# Tuning a minibinder against a bacterial Sigma 54 modulation/S30EA-like ribosomal protein

The starting design, an 89-residue minibinder, lays its first strand alongside a strand of the target, a bacterial Sigma 54 modulation/S30EA-like ribosomal protein.

Target: MRLIGIGMKIHVDGDARAQLREQFDAVMEELLFLEARDKIIMDPAVSVDLAAGDMEIEVAVHAETAEEGERIARREIERALEDAGKQSSHMHYVNSGNHSELLEPA

Starting design: MIDVNANLRFRKSPPRLAEVTVNVEDPDTGRSVDVSAEGSLLDANGKVTADAALELVRDEIKAAVEEVIRASGSSRDDVRYAGDLDVDD

Modelled complex:
Amino acid sequence: MRLIGIGMKIHVDGDARAQLREQFDAVMEELLFLEARDKIIMDPAVSVDLAAGDMEIEVAVHAETAEEGERIARREIERALEDAGKQSSHMHYVNSGNHSELLEPA
Amino acid sequence: MIDVNANLRFRKSPPRLAEVTVNVEDPDTGRSVDVSAEGSLLDANGKVTADAALELVRDEIKAAVEEVIRASGSSRDDVRYAGDLDVDD
């Protein structure tokens, strides 16, 4: 098992930008909730560029490979995005990229 | 037209840290001012929110807009805030 950092970049477009701050808050809240409940993701972070409509979600996971880690993290992040969308007007987004890196224990 | 953009970042470690970067720019003159702050912020319910993060720099954003207006000769009516960014109260 390795600790792998995973980032997912999304682009929020159209009318959804009017609620971007609320969506940002909701996504972080759901990530913190899922971390506490499932203990699959760790150390979540979210960032947003309000002009661009770009959001990046970062988490750490334990996995044997970066590919496995990305699959696990993507599933959890997508769950958070879905659940956050239930709290605000339907978030319309597209995935604009994923990245991973091996995190060292210390 | 003066563009005001914000980049926000929340992270759990260190203990719930908010980072805010705001750019105030007049692309016609190239005049630009950046504002940034960070802090461990919790609202009354123990949450970090975008509004709480923006409160860290609200006065600085207003000052930066005034500076760019003065430097570029623009009008307060020529300011555009990105997305749903709101610094008025």

Binder residues 6, 8, 10 and 12 form backbone hydrogen bonds with target Leu50, Val48, Val46 and Pro44, respectively. Binder Leu8 and Phe10 rest against Phe24 on a target helix, while binder Asp51 and Asp84 form salt bridges with target Arg21.

All structures and binding outcomes here are computed, and only experiments could confirm them. Each candidate is made from, and compared with, the best design so far.

## A6P + R9I + R11T

Binder Ala6 pairs with target Leu50, Arg9 with target Glu58, and Arg11 touches target Ala45. How do proline, isoleucine and threonine fare?

The model finds binding less likely. The Glu58 salt bridge and binder Asn5's hydrogen bonds disappear, and either loss could contribute.

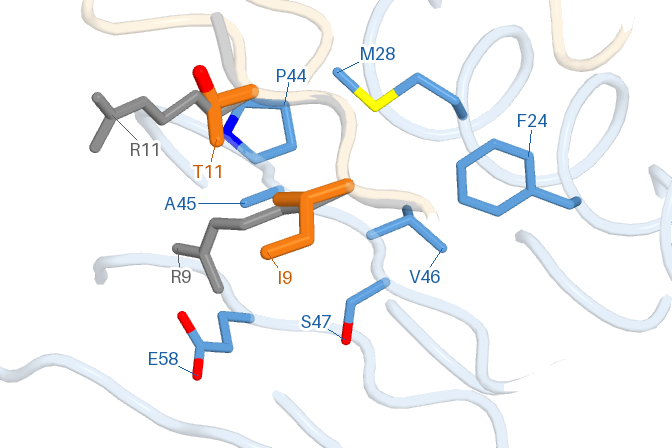
R9I and R11T near target Ala45, Ser47 and Glu58, with old side chains gray, new ones orange and target residues blue. Here and below, any dashes link polar atoms that lie close in one sampled model; the description keeps to bonds found in a majority of the models.

## N5L + G83L + L85W

Binder Asn5 hydrogen-bonds to target Asp49 and Ala51, while binder Gly83 and Leu85 lie by target Leu50. What do two leucines and a tryptophan do here?

Predicted binding becomes far less likely. No reliable placement emerges, so contacts cannot explain why.

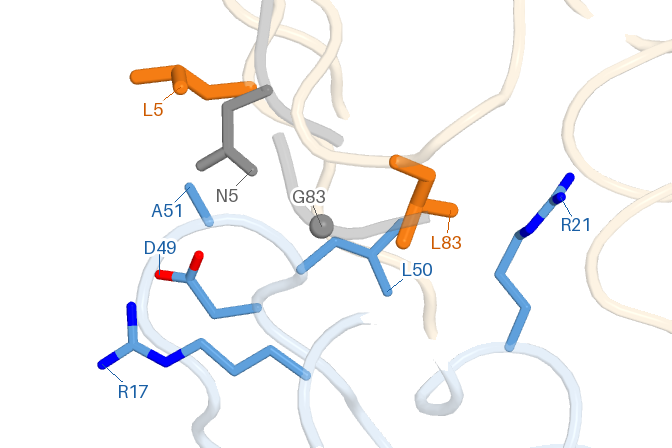
G83L and N5L near target Arg17, Asp49, Leu50 and Ala51.

## S13A + D43E + A52E

Binder Ser13 grazes target Asp43; the binder's own Asp43 and Ala52 make no lasting contact. Does mutating them matter?

Binding is about as likely, by the model, and the starting design stays. Binder Ala13 settles against target Asp43, apparently to little effect.

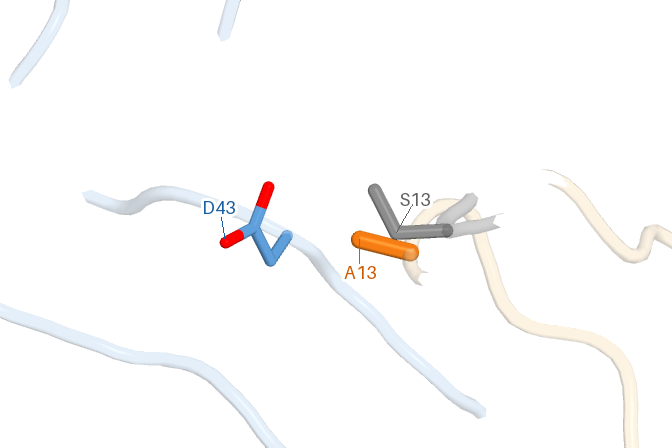
S13A beside target Asp43.

## F10M + K12A + S13A

Binder Phe10 touches target Phe24 and Met28, Lys12 pairs with target Glu35, and Ser13 grazes target Asp43. What follows with methionine and two alanines?

This candidate is more likely to bind, by the model, and all three mutations carry forward. Binder Met10 keeps phenylalanine's contacts, and binder Leu41 and Val48 reach target Met28. Closer nonpolar packing may outweigh the lost salt bridges to target Glu35 and Glu29.

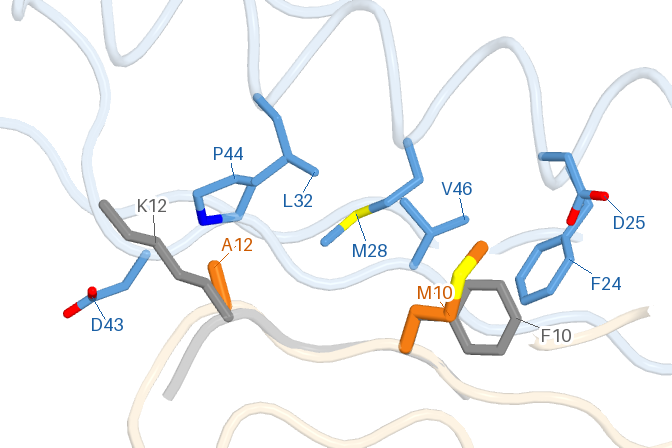
F10M and K12A near target Phe24, Met28 and Pro44.

## R11D + A12S + L56A

Binder Arg11 touches target Ala45, Ala12 meets target Asp43 and Pro44, and Leu56 has no steady partner. What changes with aspartate, serine and alanine?

The computed chance of binding holds level, so nothing is kept. Binder Ser12 adds a hydrogen bond to target Pro44's backbone, and Asp11 still touches target Ala45, suggesting that position 11 needs no positive charge.

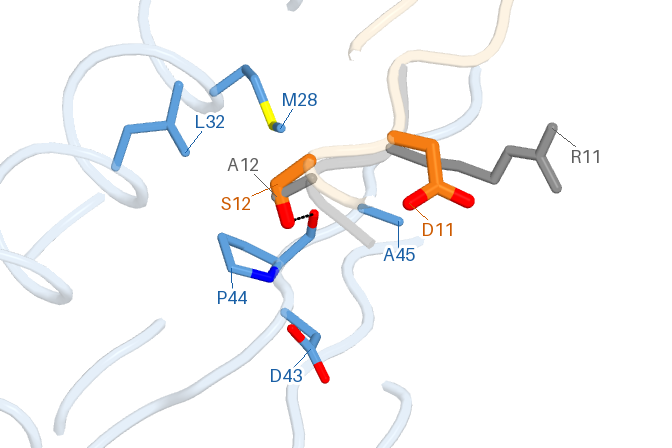
A12S and R11D near target Asp43, Pro44 and Ala45.

## N7K + A82L + L85F

Binder Asn7, Ala82 and Leu85 cover target Asp49 through Ala51. Do larger side chains make a difference?

The model rates binding about equally likely, and the mutations are dropped. The new residues touch much the same partners, so their bulk seems to add little.

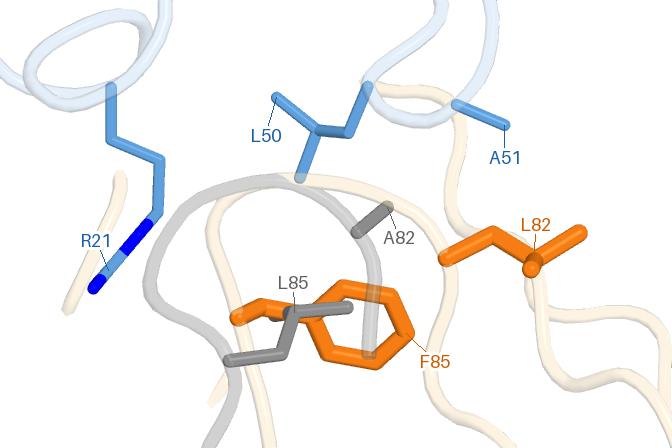
A82L and L85F near target Leu50 and Ala51.

## L8P + R11Y + D84N

Binder Leu8 nestles among target Phe24, Val48 and Leu50, Arg11 touches target Ala45, and Asp84 pairs with target Arg21. What about proline, tyrosine and asparagine?

Binding is far less likely in the model. Binder Asn84 loses the salt bridge, and Pro8, although still paired with target Val48, may strain the strand.

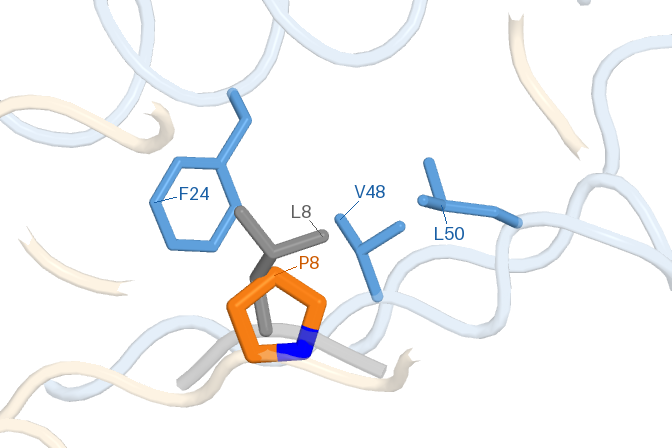
L8P among target Phe24, Val48 and Leu50.

## A6E + R9N + L85I

Binder Ala6 and Leu85 touch target Leu50, and Arg9 rests on target Ser47. How do glutamate at 6, asparagine at 9 and isoleucine at 85 compare?

They leave the design far less likely to bind, by the model. Its placement is uncertain, though a charge beside nonpolar target Leu50 could be costly.

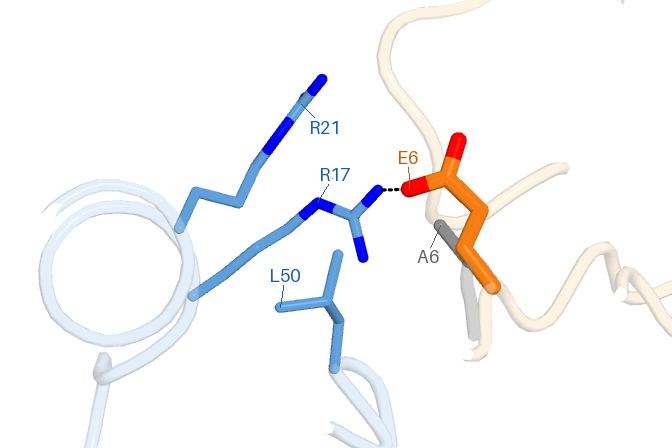
A6E near target Arg17, Arg21 and Leu50.

## R11S + E66D + D77E

Binder Arg11 touches target Ala45, while binder Glu66 and Asp77 lack steady contacts. What comes of serine and two acid swaps?

The model judges binding more likely, and all three mutations are kept. Binder Ser11 still touches target Ala45, and Arg9 gains a hydrogen bond to target Ser47. That bond also appeared in an earlier candidate without benefit, so the cause is unclear.

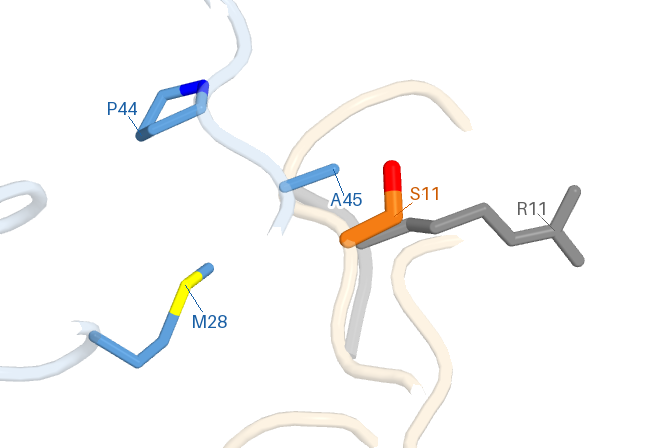
R11S near target Met28, Pro44 and Ala45.

## A6Y + A12I + D84W

Binder Ala6, Ala12 and Asp84 meet target Leu50, Pro44 and Arg21, respectively. What happens when all three grow?

The predicted likelihood of binding falls sharply. Crowding is plausible, but there is no dependable structure to show it.

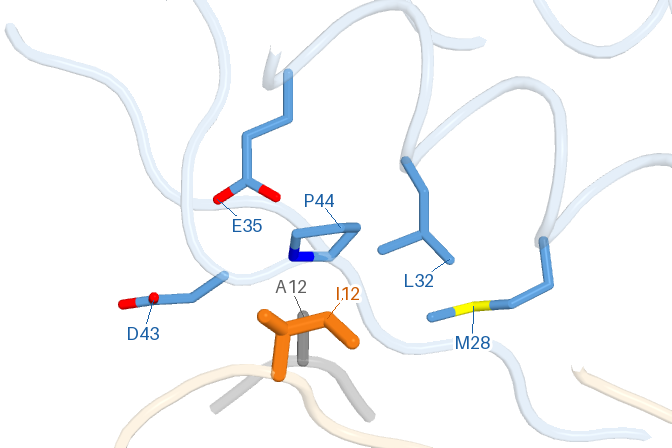
A12I near target Leu32, Asp43 and Pro44.

## N5L + A6F + V48N

Binder Asn5 bonds to target Asp49 and Ala51, Ala6 touches target Leu50, and binder Val48 leans on the target helix. How do leucine, phenylalanine and asparagine perform?

By the model, this candidate is far less likely to bind. Binder Leu5 cannot make asparagine's hydrogen bonds, and Asn48 only skims the helix, so two anchors probably loosen together.

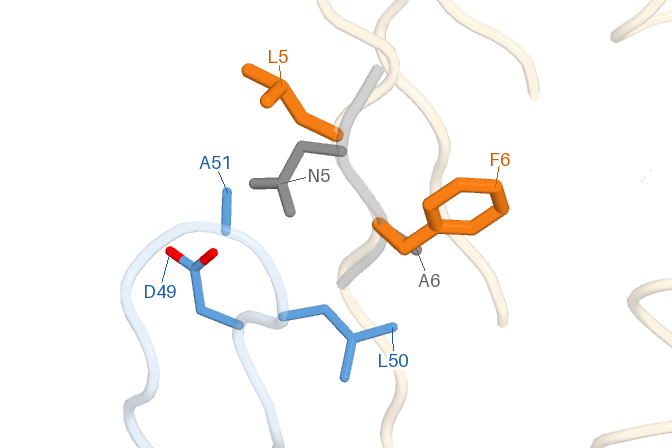
A6F and N5L near target Asp49, Leu50 and Ala51.

## L41N + L42D + G83N

Binder Leu41 contacts target Met28 and Leu32, while binder Leu42 and Gly83 only brush the target. What if all three become polar?

Modelled binding becomes much less likely. Binder Asn83 bonds to the backbone of target Leu50 and Ala51, but positions 41 and 42 lose touch, probably leaving a nonpolar patch less covered.

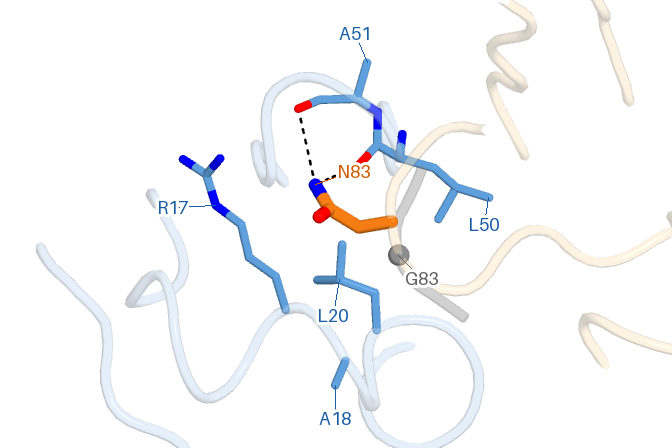
G83N near target Arg17, Leu50 and Ala51.

## L8F + R9Q + M10R

Binder Leu8 and Met10 share target Phe24, and Arg9 bonds to target Ser47 and Glu58. Where do phenylalanine at 8, glutamine at 9 and arginine at 10 lead?

The design is less likely to bind, by the model. Binder Arg10 pairs with target Glu29 but leaves Phe24, and binder Gln9 loses both polar bonds. The new salt bridge seemingly cannot compensate.

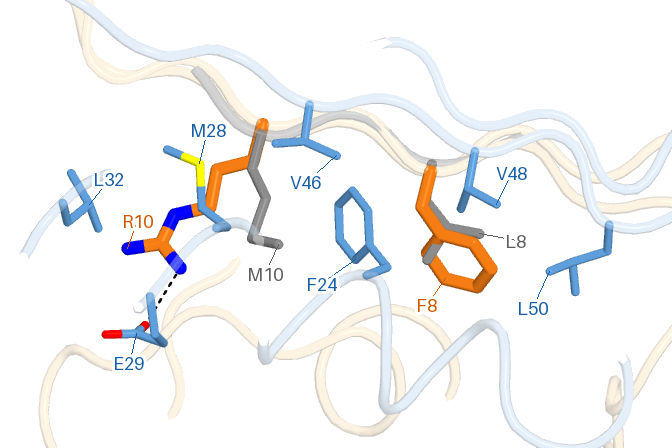
L8F and M10R near target Phe24, Met28 and Glu29.

## A37G + G83W + L85M

Binder Ala37 has no steady contact, while binder Gly83 grazes target Leu50 and binder Leu85 rests against it. What do glycine, tryptophan and methionine bring?

The model makes binding more likely, and this becomes the best design so far. Binder Trp83 lies against target Arg21 and Leu50, binder Met85 loses contact, and binder Lys47 pairs with target Asp25. The broad ring may supply useful packing, though its effect is not isolated.

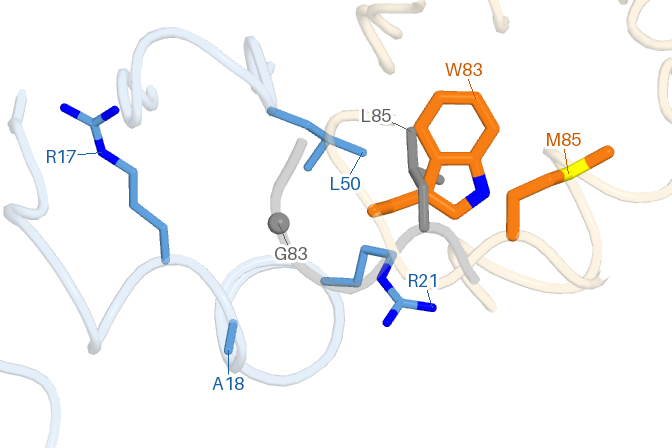
G83W and L85M near target Arg21 and Leu50.

## N5M + S11A + A12M

Binder Asn5 bonds to target Asp49 and Ala51, while binder Ser11 and Ala12 touch target Ala45 and Pro44. How does a more hydrophobic set fare?

It is far less likely to bind, the model predicts. Binder Met12 reaches target Met28 and Leu32, but Met5 lacks asparagine's hydrogen bonds and binder Leu41 leaves target Met28, perhaps displaced.

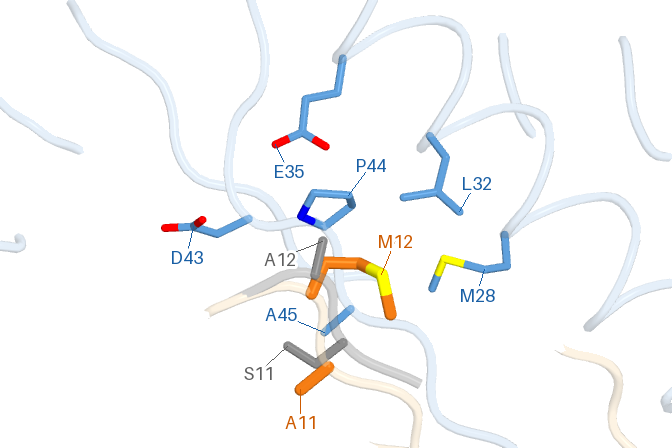
A12M and S11A near target Met28, Leu32 and Ala45.

## M10L + S11T + W83R

Binder Met10 touches target Phe24 and Met28, Ser11 meets target Ala45, and Trp83 covers target Arg21 and Leu50. What results from leucine, threonine and arginine?

The computed chance of binding drops. Binder Leu10 keeps methionine's partners, but Arg83 turns toward target Gly14 and Arg17, and binder Lys47 loses its salt bridge. Losing the ring's packing may contribute.

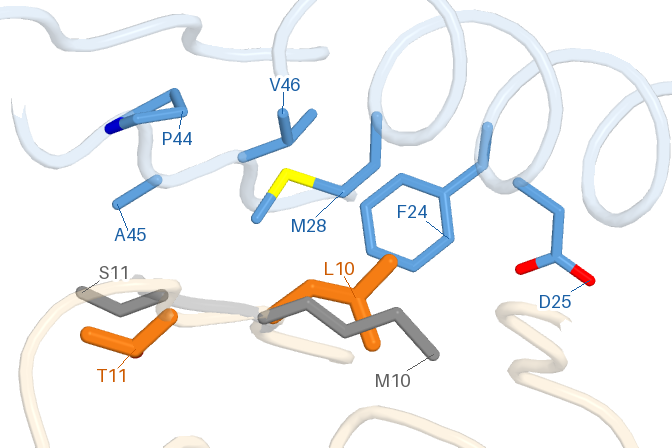
M10L and S11T near target Phe24, Met28 and Ala45.

## N7T + M10R + A12K

Binder Asn7, Met10 and Ala12 touch target Asp49, Met28 and Pro44, respectively. What do threonine and two positive charges do?

They make predicted binding less likely. Binder Arg10 and Lys12 form salt bridges with target Glu29 and Glu35, which may not repay the cost of placing charges against nonpolar surface.

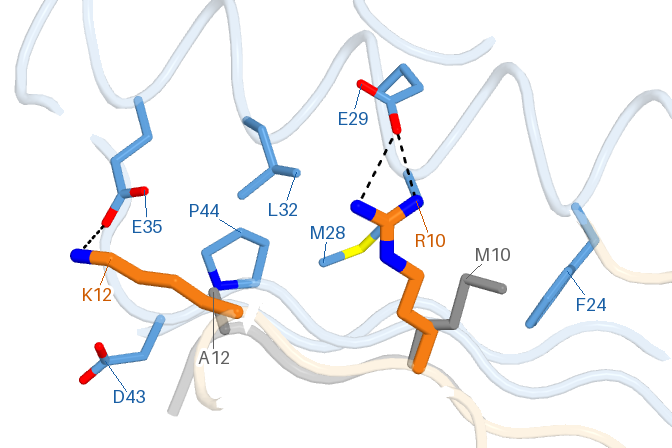
M10R and A12K near target Met28, Glu29 and Glu35.

## A50H + W83L + D84Y

Binder Ala50 and Trp83 press on target Arg21, which binder Asp84 now only grazes. How do histidine, leucine and tyrosine compare?

Binding is much less likely, by the model. Binder His50 hydrogen-bonds to target Arg21 and Asp25, and Tyr84 reaches target Arg17, but binder Leu83 makes little contact. Thinner packing there and along the first strand may outweigh the gains.

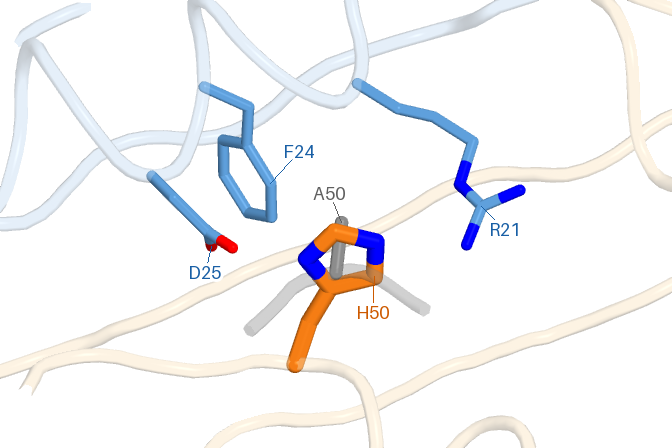
A50H near target Arg21, Phe24 and Asp25.

## What this target wants from a binder

The best design overall carries F10M + R11S + K12A + S13A + A37G + E66D + D77E + G83W + L85M. It has a confidently predicted interface and is far more likely to bind than the start, by the model.

Final design: MIDVNANLRMSAAPPRLAEVTVNVEDPDTGRSVDVSGEGSLLDANGKVTADAALELVRDEIKAAVDEVIRASGSSREDVRYAWDMDVDD

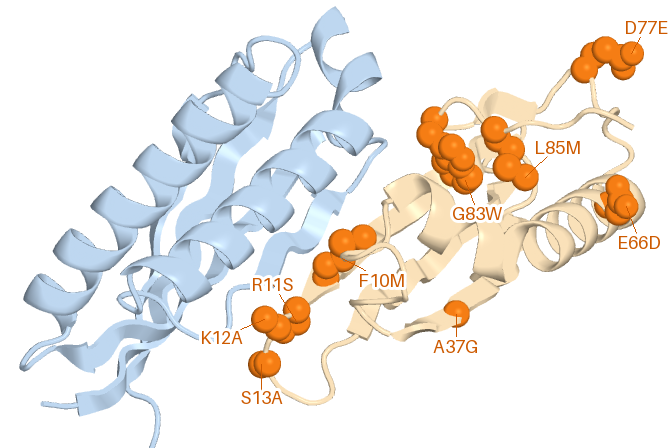
The final complex, with the target pale blue, the binder pale orange and side chains that differ from the start as orange spheres.

Because mutations came in groups, preferences at single positions are inferences. The predictions favor a binder strand paired through positions 6, 8, 10 and 12, with alanine at 6, a small residue at 12, and leucine at 8 and methionine at 10 against target Phe24. Polar support comes from binder Asn5, bonded to target Asp49 and Ala51, and binder Arg9, bonded to target Ser47 and Glu58.

Along the target helix, they favor nonpolar binder Leu41 over target Met28 and Leu32, with the binder's small Ala50, acidic Asp51 and aromatic Trp83 around target Arg21.

They argue against proline in the binder's first strand, bulk at 6 or 12, arginine at 10, polar replacements at 41 or 48, and replacing Asn5 or Asp84. Extra salt bridges or hydrogen bonds do not reliably make predicted binding more likely.